Biochemist: An aspartate just ahead of a glycine-proline loop marks this site on a DUF6916 family protein from Nocardioides aromaticivorans.

The target sequence is: MQWLTHDDFAGRIGETFTVATADGGRVALVLVEATLGPDLGGPGPDGATRHQFALVLDGPDGLGQAVRRVEHGDLGTIDLFLVPIGHGRYEAAFG

The starting nanobody, numbered sequentially along its chain, is: EVQLVESGGGVVQPGGSLRLSCVASRISLGDDVIAWYRQTPGNQRDWLATIITNGYIVYADSVKGRFTVSRDNAKNTVYLQMNSLRPEDTALYYCRDNTRGYWGQGTLVTVSS

Here is the predicted structure of the unmutated complex.
Amino acid sequence: MQWLTHDDFAGRIGETFTVATADGGRVALVLVEATLGPDLGGPGPDGATRHQFALVLDGPDGLGQAVRRVEHGDLGTIDLFLVPIGHGRYEAAFG
Amino acid sequence: EVQLVESGGGVVQPGGSLRLSCVASRISLGDDVIAWYRQTPGNQRDWLATIITNGYIVYADSVKGRFTVSRDNAKNTVYLQMNSLRPEDTALYYCRDNTRGYWGQGTLVTVSS
């Protein structure tokens, strides 16, 4: 499984990420922001490091806050902690 | 061969309007995620808007309120209505089927100052 960084998302504004829902459905979200933080995050698996960053995704309302399995055609399957921030927007922060 | 074809580009004055079309052959766009992009020479493509399966539409901030996406499944076509055009909207405009990964060839929009 990959250790993702801001660079994995920065060139993908406008690309679609498909979220599986608990009822077996799928919801498409569009990546609208990828923001690099100023600081390094904490150590990752096996001591890996990266700068903190955040994504904003946009799509239909109705997803509650949860860790969600997300699919993207090039990045594959990733788990994101999606936090609704209003008006069909969701944030995923990476430390 | 699958083709996406954009049309409707042209020369307009600032403040004018154009409607672009993206029509597909050999595939149905009805359920697909379709996006519009534009590109100026020497720059990367800029994302403009995306329509997703349930008809939800996401716009880039730079075009919100001026551009509108719509879909006509009977014609296998997605439209980009562009209003209040500005010289900085001059670009080659592309549609992309983001579900399948197909790009159109582009249609040129020139907004003369």
């Amino acid at each position: 499984m990959q250790w993702l960084t801001h660079d994995d998302f920065a060139g993908r504004i406008g690309e679609t990420f498909t979220v599986a829902t608990a009822d077996g459905g799928r919801v498409a979200l569009v990546l609208v922001e990828a923001t690099l933080g100023p600081d390094l995050g904490g150590p990752g698996p096996d001591g890996a490091t990266r700068h903190q960053f955040a994504l904003v995704l946009d799509g239909p309302d109705g997803l509650g806050q949860a860790v969600r399995r997300v699919e993207h055609g090039d990045l594959g399957t990733i788990d994101l902690f999606l936090v609704p921030i209003g008006h069909g927007r969701y944030e995923a922060a990476f430390g | 061969e699958v083709q996406l074809v954009e049309s409707g580009g042209g020369v307009v004055q600032p403040g004018g309007s154009l409607r672009l079309s993206c029509v597909a052959s050999r595939i149905s766009l009805g359920d697909d995620v379709i996006a519009w992009y534009r590109q100026t020479p020497g720059n990367q493509r800029d994302w403009l808007a995306t329509i997703i399966t349930n008809g939800y539409i996401v716009y880039a901030d730079s075009v919100k309120g001026r551009f509108t996406v719509s879909r006509d499944n009977a014609k296998n076509t997605v439209y980009l209505q562009m209003n209040s055009l500005r010289p900085e909207d001059t670009a080659l405009y592309y549609c992309r089927d983001n579900t399948r990964g197909y790009w159109g060839q582009g249609t040129l929009v020139t907004v003369s100052s």

Structural biologist: Every structure and binding outcome here is computed, not measured. Initially, the binder's framework Trp47 lies against target Ile13, Gly14, Val30 and Val32, while CDR2 covers the stretch from Asp58 to Pro60.

Biochemist: How do Thr50Met and Tyr56Thr, in CDR2, affect the favourability of binding?

Structural biologist: It is predicted to fall sharply, leaving no reliable pose. Thr50 touches target Val30, and Tyr56 hydrogen-bonds to target Asp58 and the Gly59 backbone. Methionine may be too long, or threonine too short.

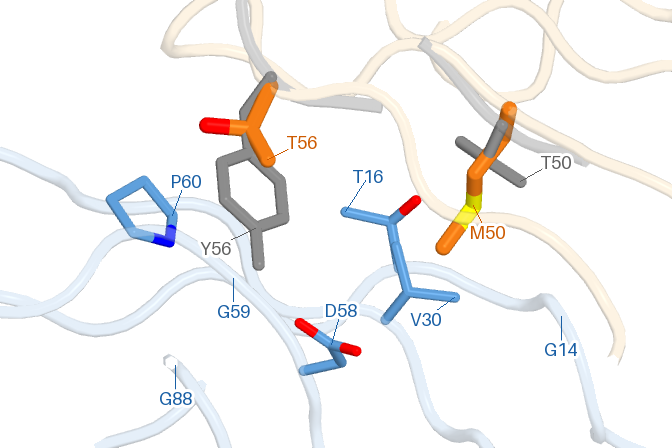
Thr50Met and Tyr56Thr overlaid on the parent's pose near target Val30 and Asp58, with old side chains gray, new ones orange and target residues blue. Each close-up shows one of several predicted models, with close polar atoms joined by dashes; the discussion ignores those that don't recur across predictions.

Biochemist: Which way does affinity move with Tyr56Pro and Val58Ile?

Structural biologist: In the prediction, it stays about level. Pro56 gives up the hydrogen bonds but meets target Gly59 and Pro60. Ile58 keeps target Asp58, and binder Ile52 picks up Val30. Nonpolar contact may offset the lost bonds.

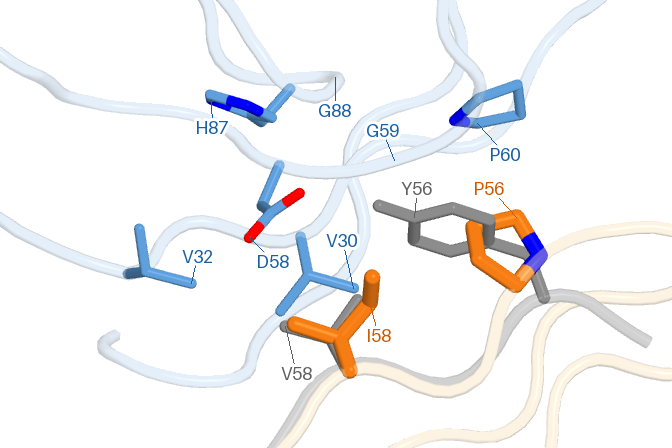
Tyr56Pro and Val58Ile beside target Asp58, Gly59 and Pro60.

Biochemist: After Val33Ala in CDR1, with Ile52Leu and Val58Pro, how well does it bind?

Structural biologist: Less well, by prediction. Ala33 only grazes target Thr16, which valine covers. Leu52 trades target Pro60 for Val30, and Pro58 keeps valine's partners. Thinner packing at Thr16 may contribute.

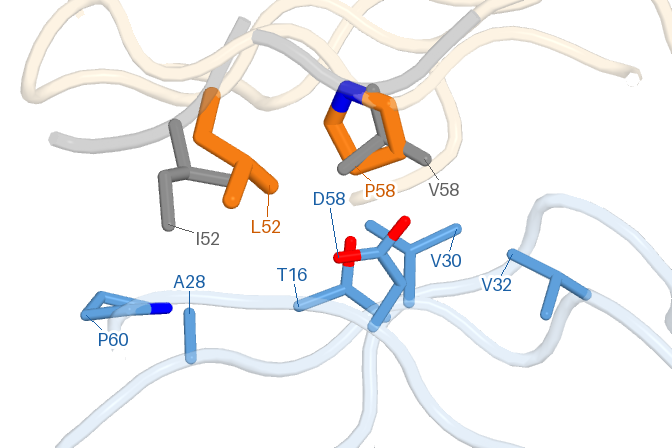
Val58Pro and Ile52Leu near target Ala28, Val30 and Asp58.

Biochemist: What do Asn54Asp, Val58Asp and, in CDR3, Asn98Tyr do to favourability?

Structural biologist: The computed drop is large, and the docking becomes uncertain. The asparagines only brush target Pro60 and Gly14, respectively. The new aspartate at 58 would face the target's Val30 and Asp58, plausibly burying charge beside like charge.

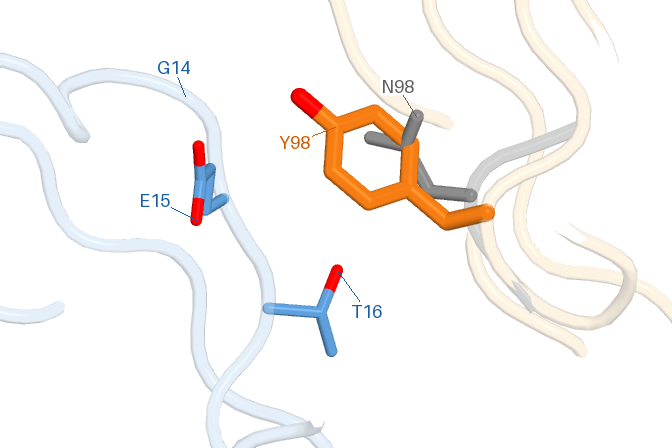
Asn98Tyr overlaid on the parent's pose near target Gly14, Glu15 and Thr16.

Biochemist: Where does affinity go with Val33Ala and Thr50Leu?

Structural biologist: Steeply downward in the model, with no dependable pose. Alanine offers target Thr16 less surface, and leucine may crowd target Val30 where threonine fits.

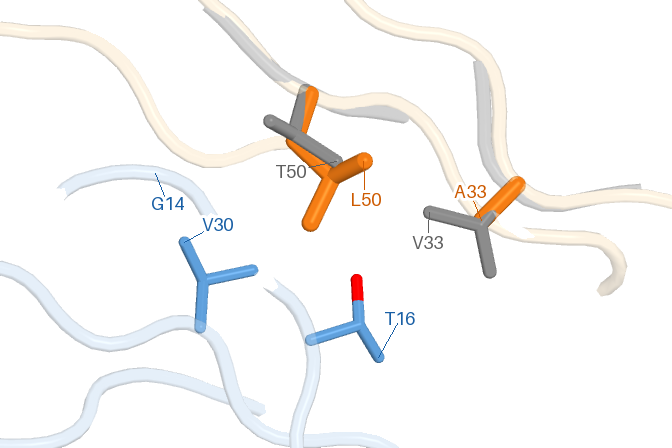
Thr50Leu and Val33Ala overlaid on the parent's pose near target Thr16 and Val30.

Biochemist: How well does the candidate with Asn54Trp and Val58Arg bind?

Structural biologist: Probably far less well, as the model cannot place it reliably. Arginine might pair with target Asp58, but it replaces a compact contact with Val30. Tryptophan adds considerable bulk near target Pro60.

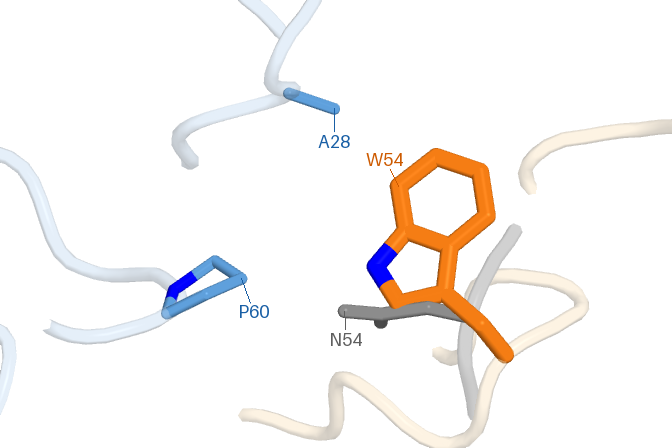
Asn54Trp overlaid on the parent's pose near target Ala28 and Pro60.

Biochemist: How does favourability respond to Val33Pro and Tyr56Arg?

Structural biologist: It is predicted to rise, making this the parent. Pro33 keeps target Thr16. Arg56 forms a salt bridge with target Asp58 and hydrogen-bonds to the Ala28 backbone. Binder Arg96 now meets target Glu15, though it also approaches the like-charged Arg12. Either mutation could be responsible.

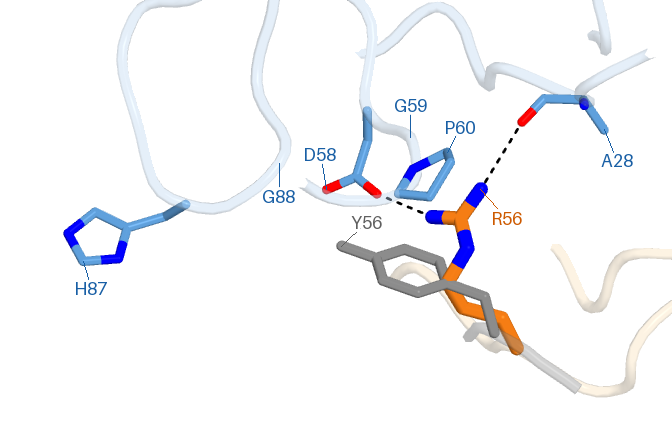
Tyr56Arg among target Ala28, Asp58 and Gly59.

Biochemist: Which direction does affinity take with Pro33Val and Arg56His?

Structural biologist: Far downward, computationally, without a trustworthy pose. This is the starting design except for His56, which implicates histidine. It may reproduce neither tyrosine's bonds nor arginine's salt bridge to target Asp58.

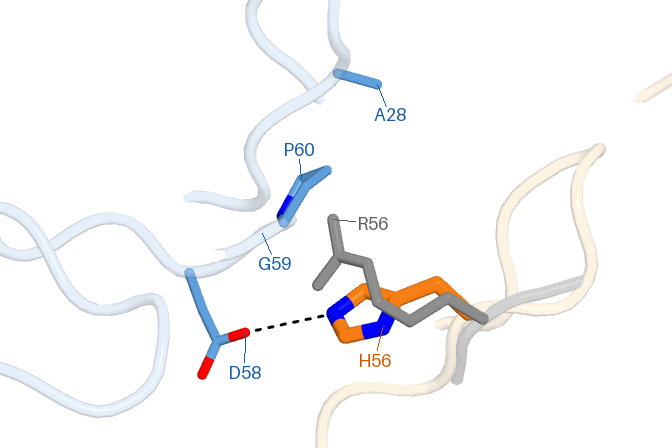
Arg56His near target Ala28, Asp58 and Gly59.

Biochemist: And how is binding after Pro33Ala and Arg56Leu?

Structural biologist: Predicted to be much weaker. Ala33 scarcely reaches target Thr16, and Leu56 exchanges arginine's polar bonds for contact with Gly59 and Pro60. Binder Arg96 leaves target Glu15, while binder Asp61 pairs with target Arg89 but nears Glu33. The disturbance spreads beyond the mutations.

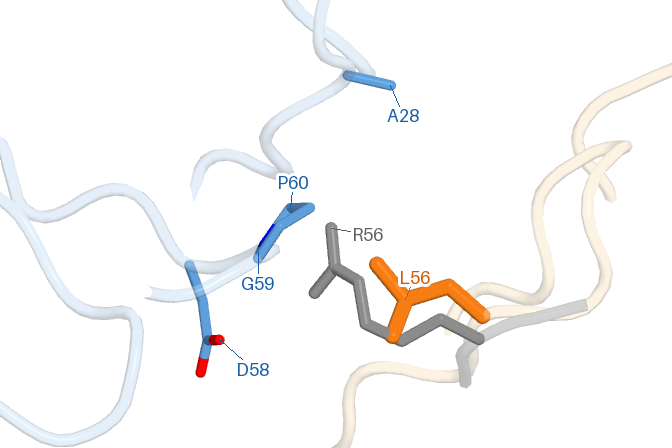
Arg56Leu near target Asp58, Gly59 and Pro60.

Biochemist: What happens to favourability with Arg56Ser and Val58Pro?

Structural biologist: It falls greatly in the prediction, and the pose shifts. Ser56 loses the salt bridge and hardly reaches target Gly59. Pro58 retains target Val30 and Asp58, although proline may strain the binder's backbone.

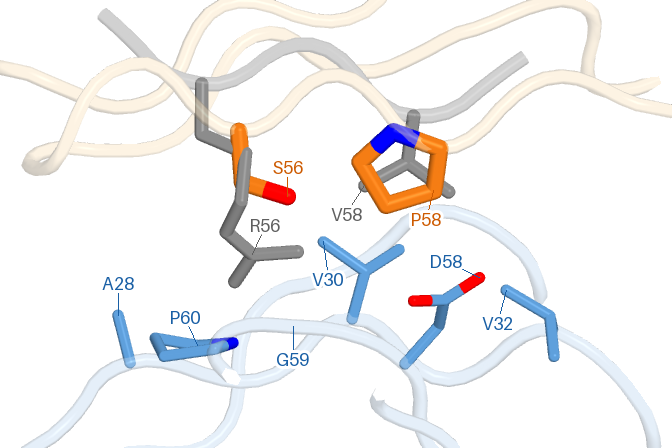
Val58Pro and Arg56Ser near target Val30, Asp58 and Gly59.

Biochemist: Which way does affinity go with Gly30Ser and Ile34Val in CDR1, plus Thr99Asp in CDR3?

Structural biologist: Downward, as modelled. None of these positions holds a steady target contact before or after, so contacts don't explain it.

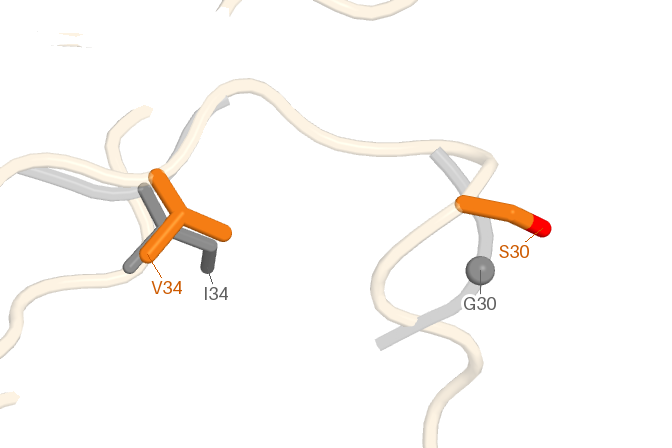
Gly30Ser and Ile34Val, with no target residue close enough to draw.

Biochemist: How well does it bind with Ile34Val, Gly55Glu and Arg56Leu?

Structural biologist: Better, by prediction, so this becomes the parent. Leu56 gives up the salt bridge and rests on target Gly59 and Pro60. Binder Ile52 gains target Val30, and Arg96 leaves the repulsive Arg12. Val34 and Glu55 make no lasting contact. Leu56 fares badly alongside Ala33, so its value apparently depends on the surrounding sequence.

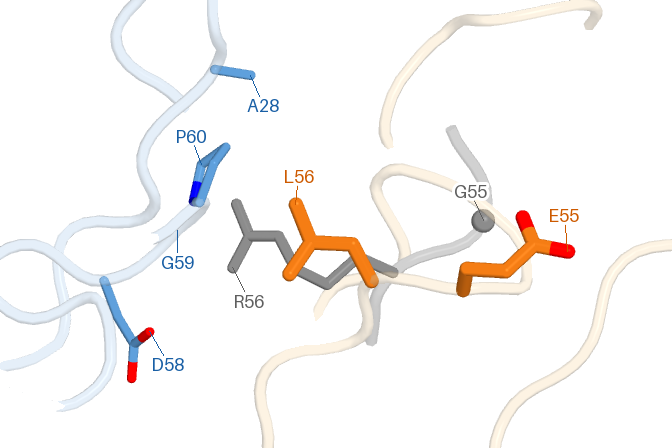
Arg56Leu and Gly55Glu near target Asp58, Gly59 and Pro60.

Biochemist: How do Gly30Ser, Val58Ile and Arg100Asn affect favourability?

Structural biologist: The computed value hardly changes, and the parent stays. Ile58 meets target Val30 and Asp58 just as valine does, and the other positions stay off the interface.

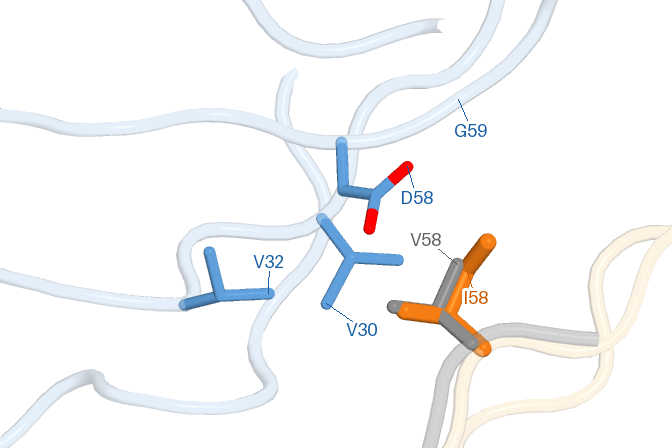
Val58Ile beside target Val30 and Asp58.

Biochemist: Where does affinity move with Asp31Asn, Ile57Val and Val58Ile?

Structural biologist: Upward in the prediction, and this candidate becomes the parent. Ile58 again keeps target Val30 and Asp58, while Asn31 and Val57 have no steady partners. The contacts leave the gain unexplained.

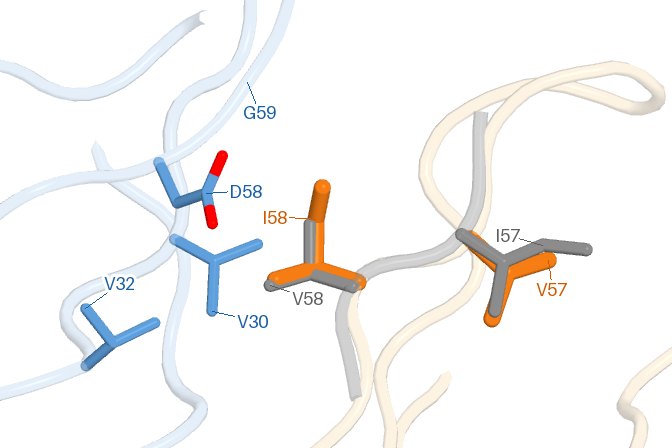
Val58Ile and Ile57Val near target Val30 and Asp58.

Biochemist: After Pro33Leu and Ile58His, how well does it bind?

Structural biologist: Probably much less well, since the model settles on no convincing pose. Leucine may overfill the space at target Thr16, and polar histidine may suit Val30 poorly.

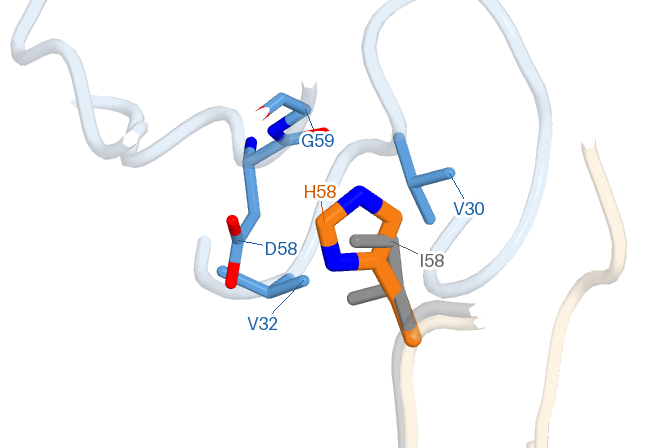
Ile58His overlaid on the parent's pose near target Val30 and Asp58.

Biochemist: What do Thr50Val, Arg96Ala and Asn98Asp do to favourability?

Structural biologist: A large fall is predicted, with the placement uncertain. In this parent, Thr50 and Asn98 hydrogen-bond to the target's Gly14 backbone, and Arg96 forms a salt bridge with Glu15. Valine lacks the hydroxyl, alanine lacks the charge, and aspartate puts negative charge near Glu15. Any of these could matter.

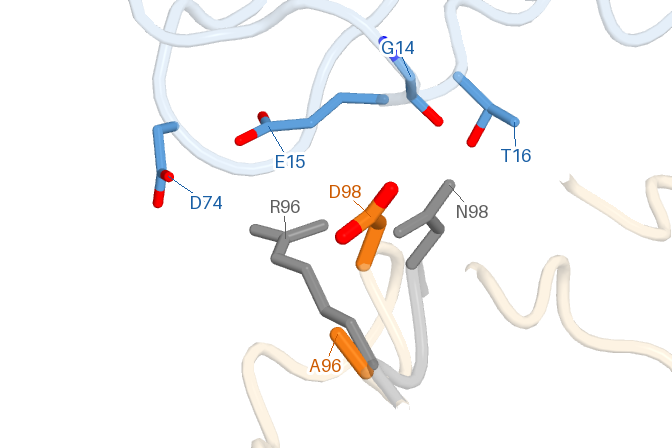
Asn98Asp and Arg96Ala overlaid on the parent's pose near target Gly14 and Glu15.

Biochemist: Which way does affinity move with Pro33Arg, Thr50Ile and Ile58Lys?

Structural biologist: Sharply down in the model, with no credible pose. Long, charged side chains replace compact contacts at target Thr16 and Val30, and isoleucine cannot make threonine's hydrogen bond to Gly14.

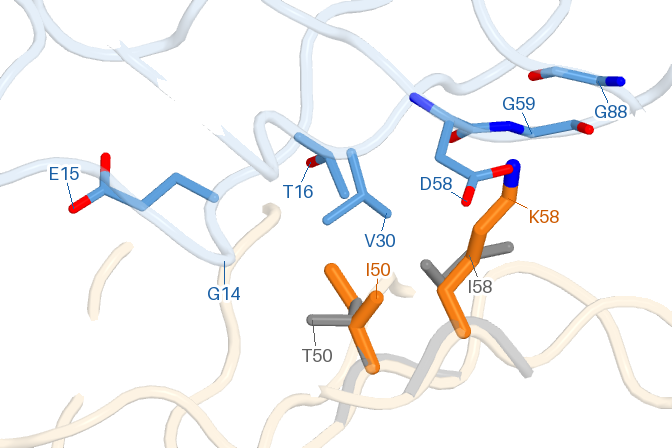
Ile58Lys and Thr50Ile overlaid on the parent's pose near target Gly14, Val30 and Asp58.

Biochemist: Which design is best overall?

Structural biologist: The one carrying Asp31Asn, Val33Pro, Ile34Val, Gly55Glu, Tyr56Leu, Ile57Val and Val58Ile. It is predicted to bind far better than the start, with a confidently modelled interface.

Its sequence is: EVQLVESGGGVVQPGGSLRLSCVASRISLGNDPVAWYRQTPGNQRDWLATIITNELVIYADSVKGRFTVSRDNAKNTVYLQMNSLRPEDTALYYCRDNTRGYWGQGTLVTVSS

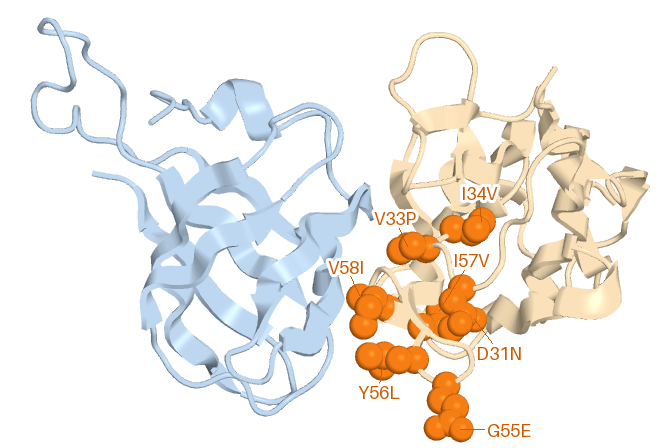
The final complex, with the target pale blue, the binder pale orange and side chains that differ from the start as orange spheres.

Biochemist: So what does this target want from a binder?

Structural biologist: The predictions favor nonpolar packing bordered by precise polar contacts. Binder Trp47 covers the patch around target Ile13, Val30 and Val32, Ile52 meets Ala28, and Pro33 fits against Thr16. Position 58 suits valine or isoleucine against target Val30 and Asp58. Position 56 can bond to that aspartate through tyrosine or arginine, or cover Gly59 and Pro60 with leucine or proline, depending on context.

On the polar side, the favored design hydrogen-bonds Tyr37 to the target's Ile13 backbone and Thr50 and Asn98 to the Gly14 backbone, and pairs Arg96 with Glu15.

The predictions argue against replacing binder Thr50, putting charge or histidine at 58, putting histidine, serine or threonine at 56, and using alanine or long side chains at 33. Because these mutations come in groups, most individual preferences remain inferences.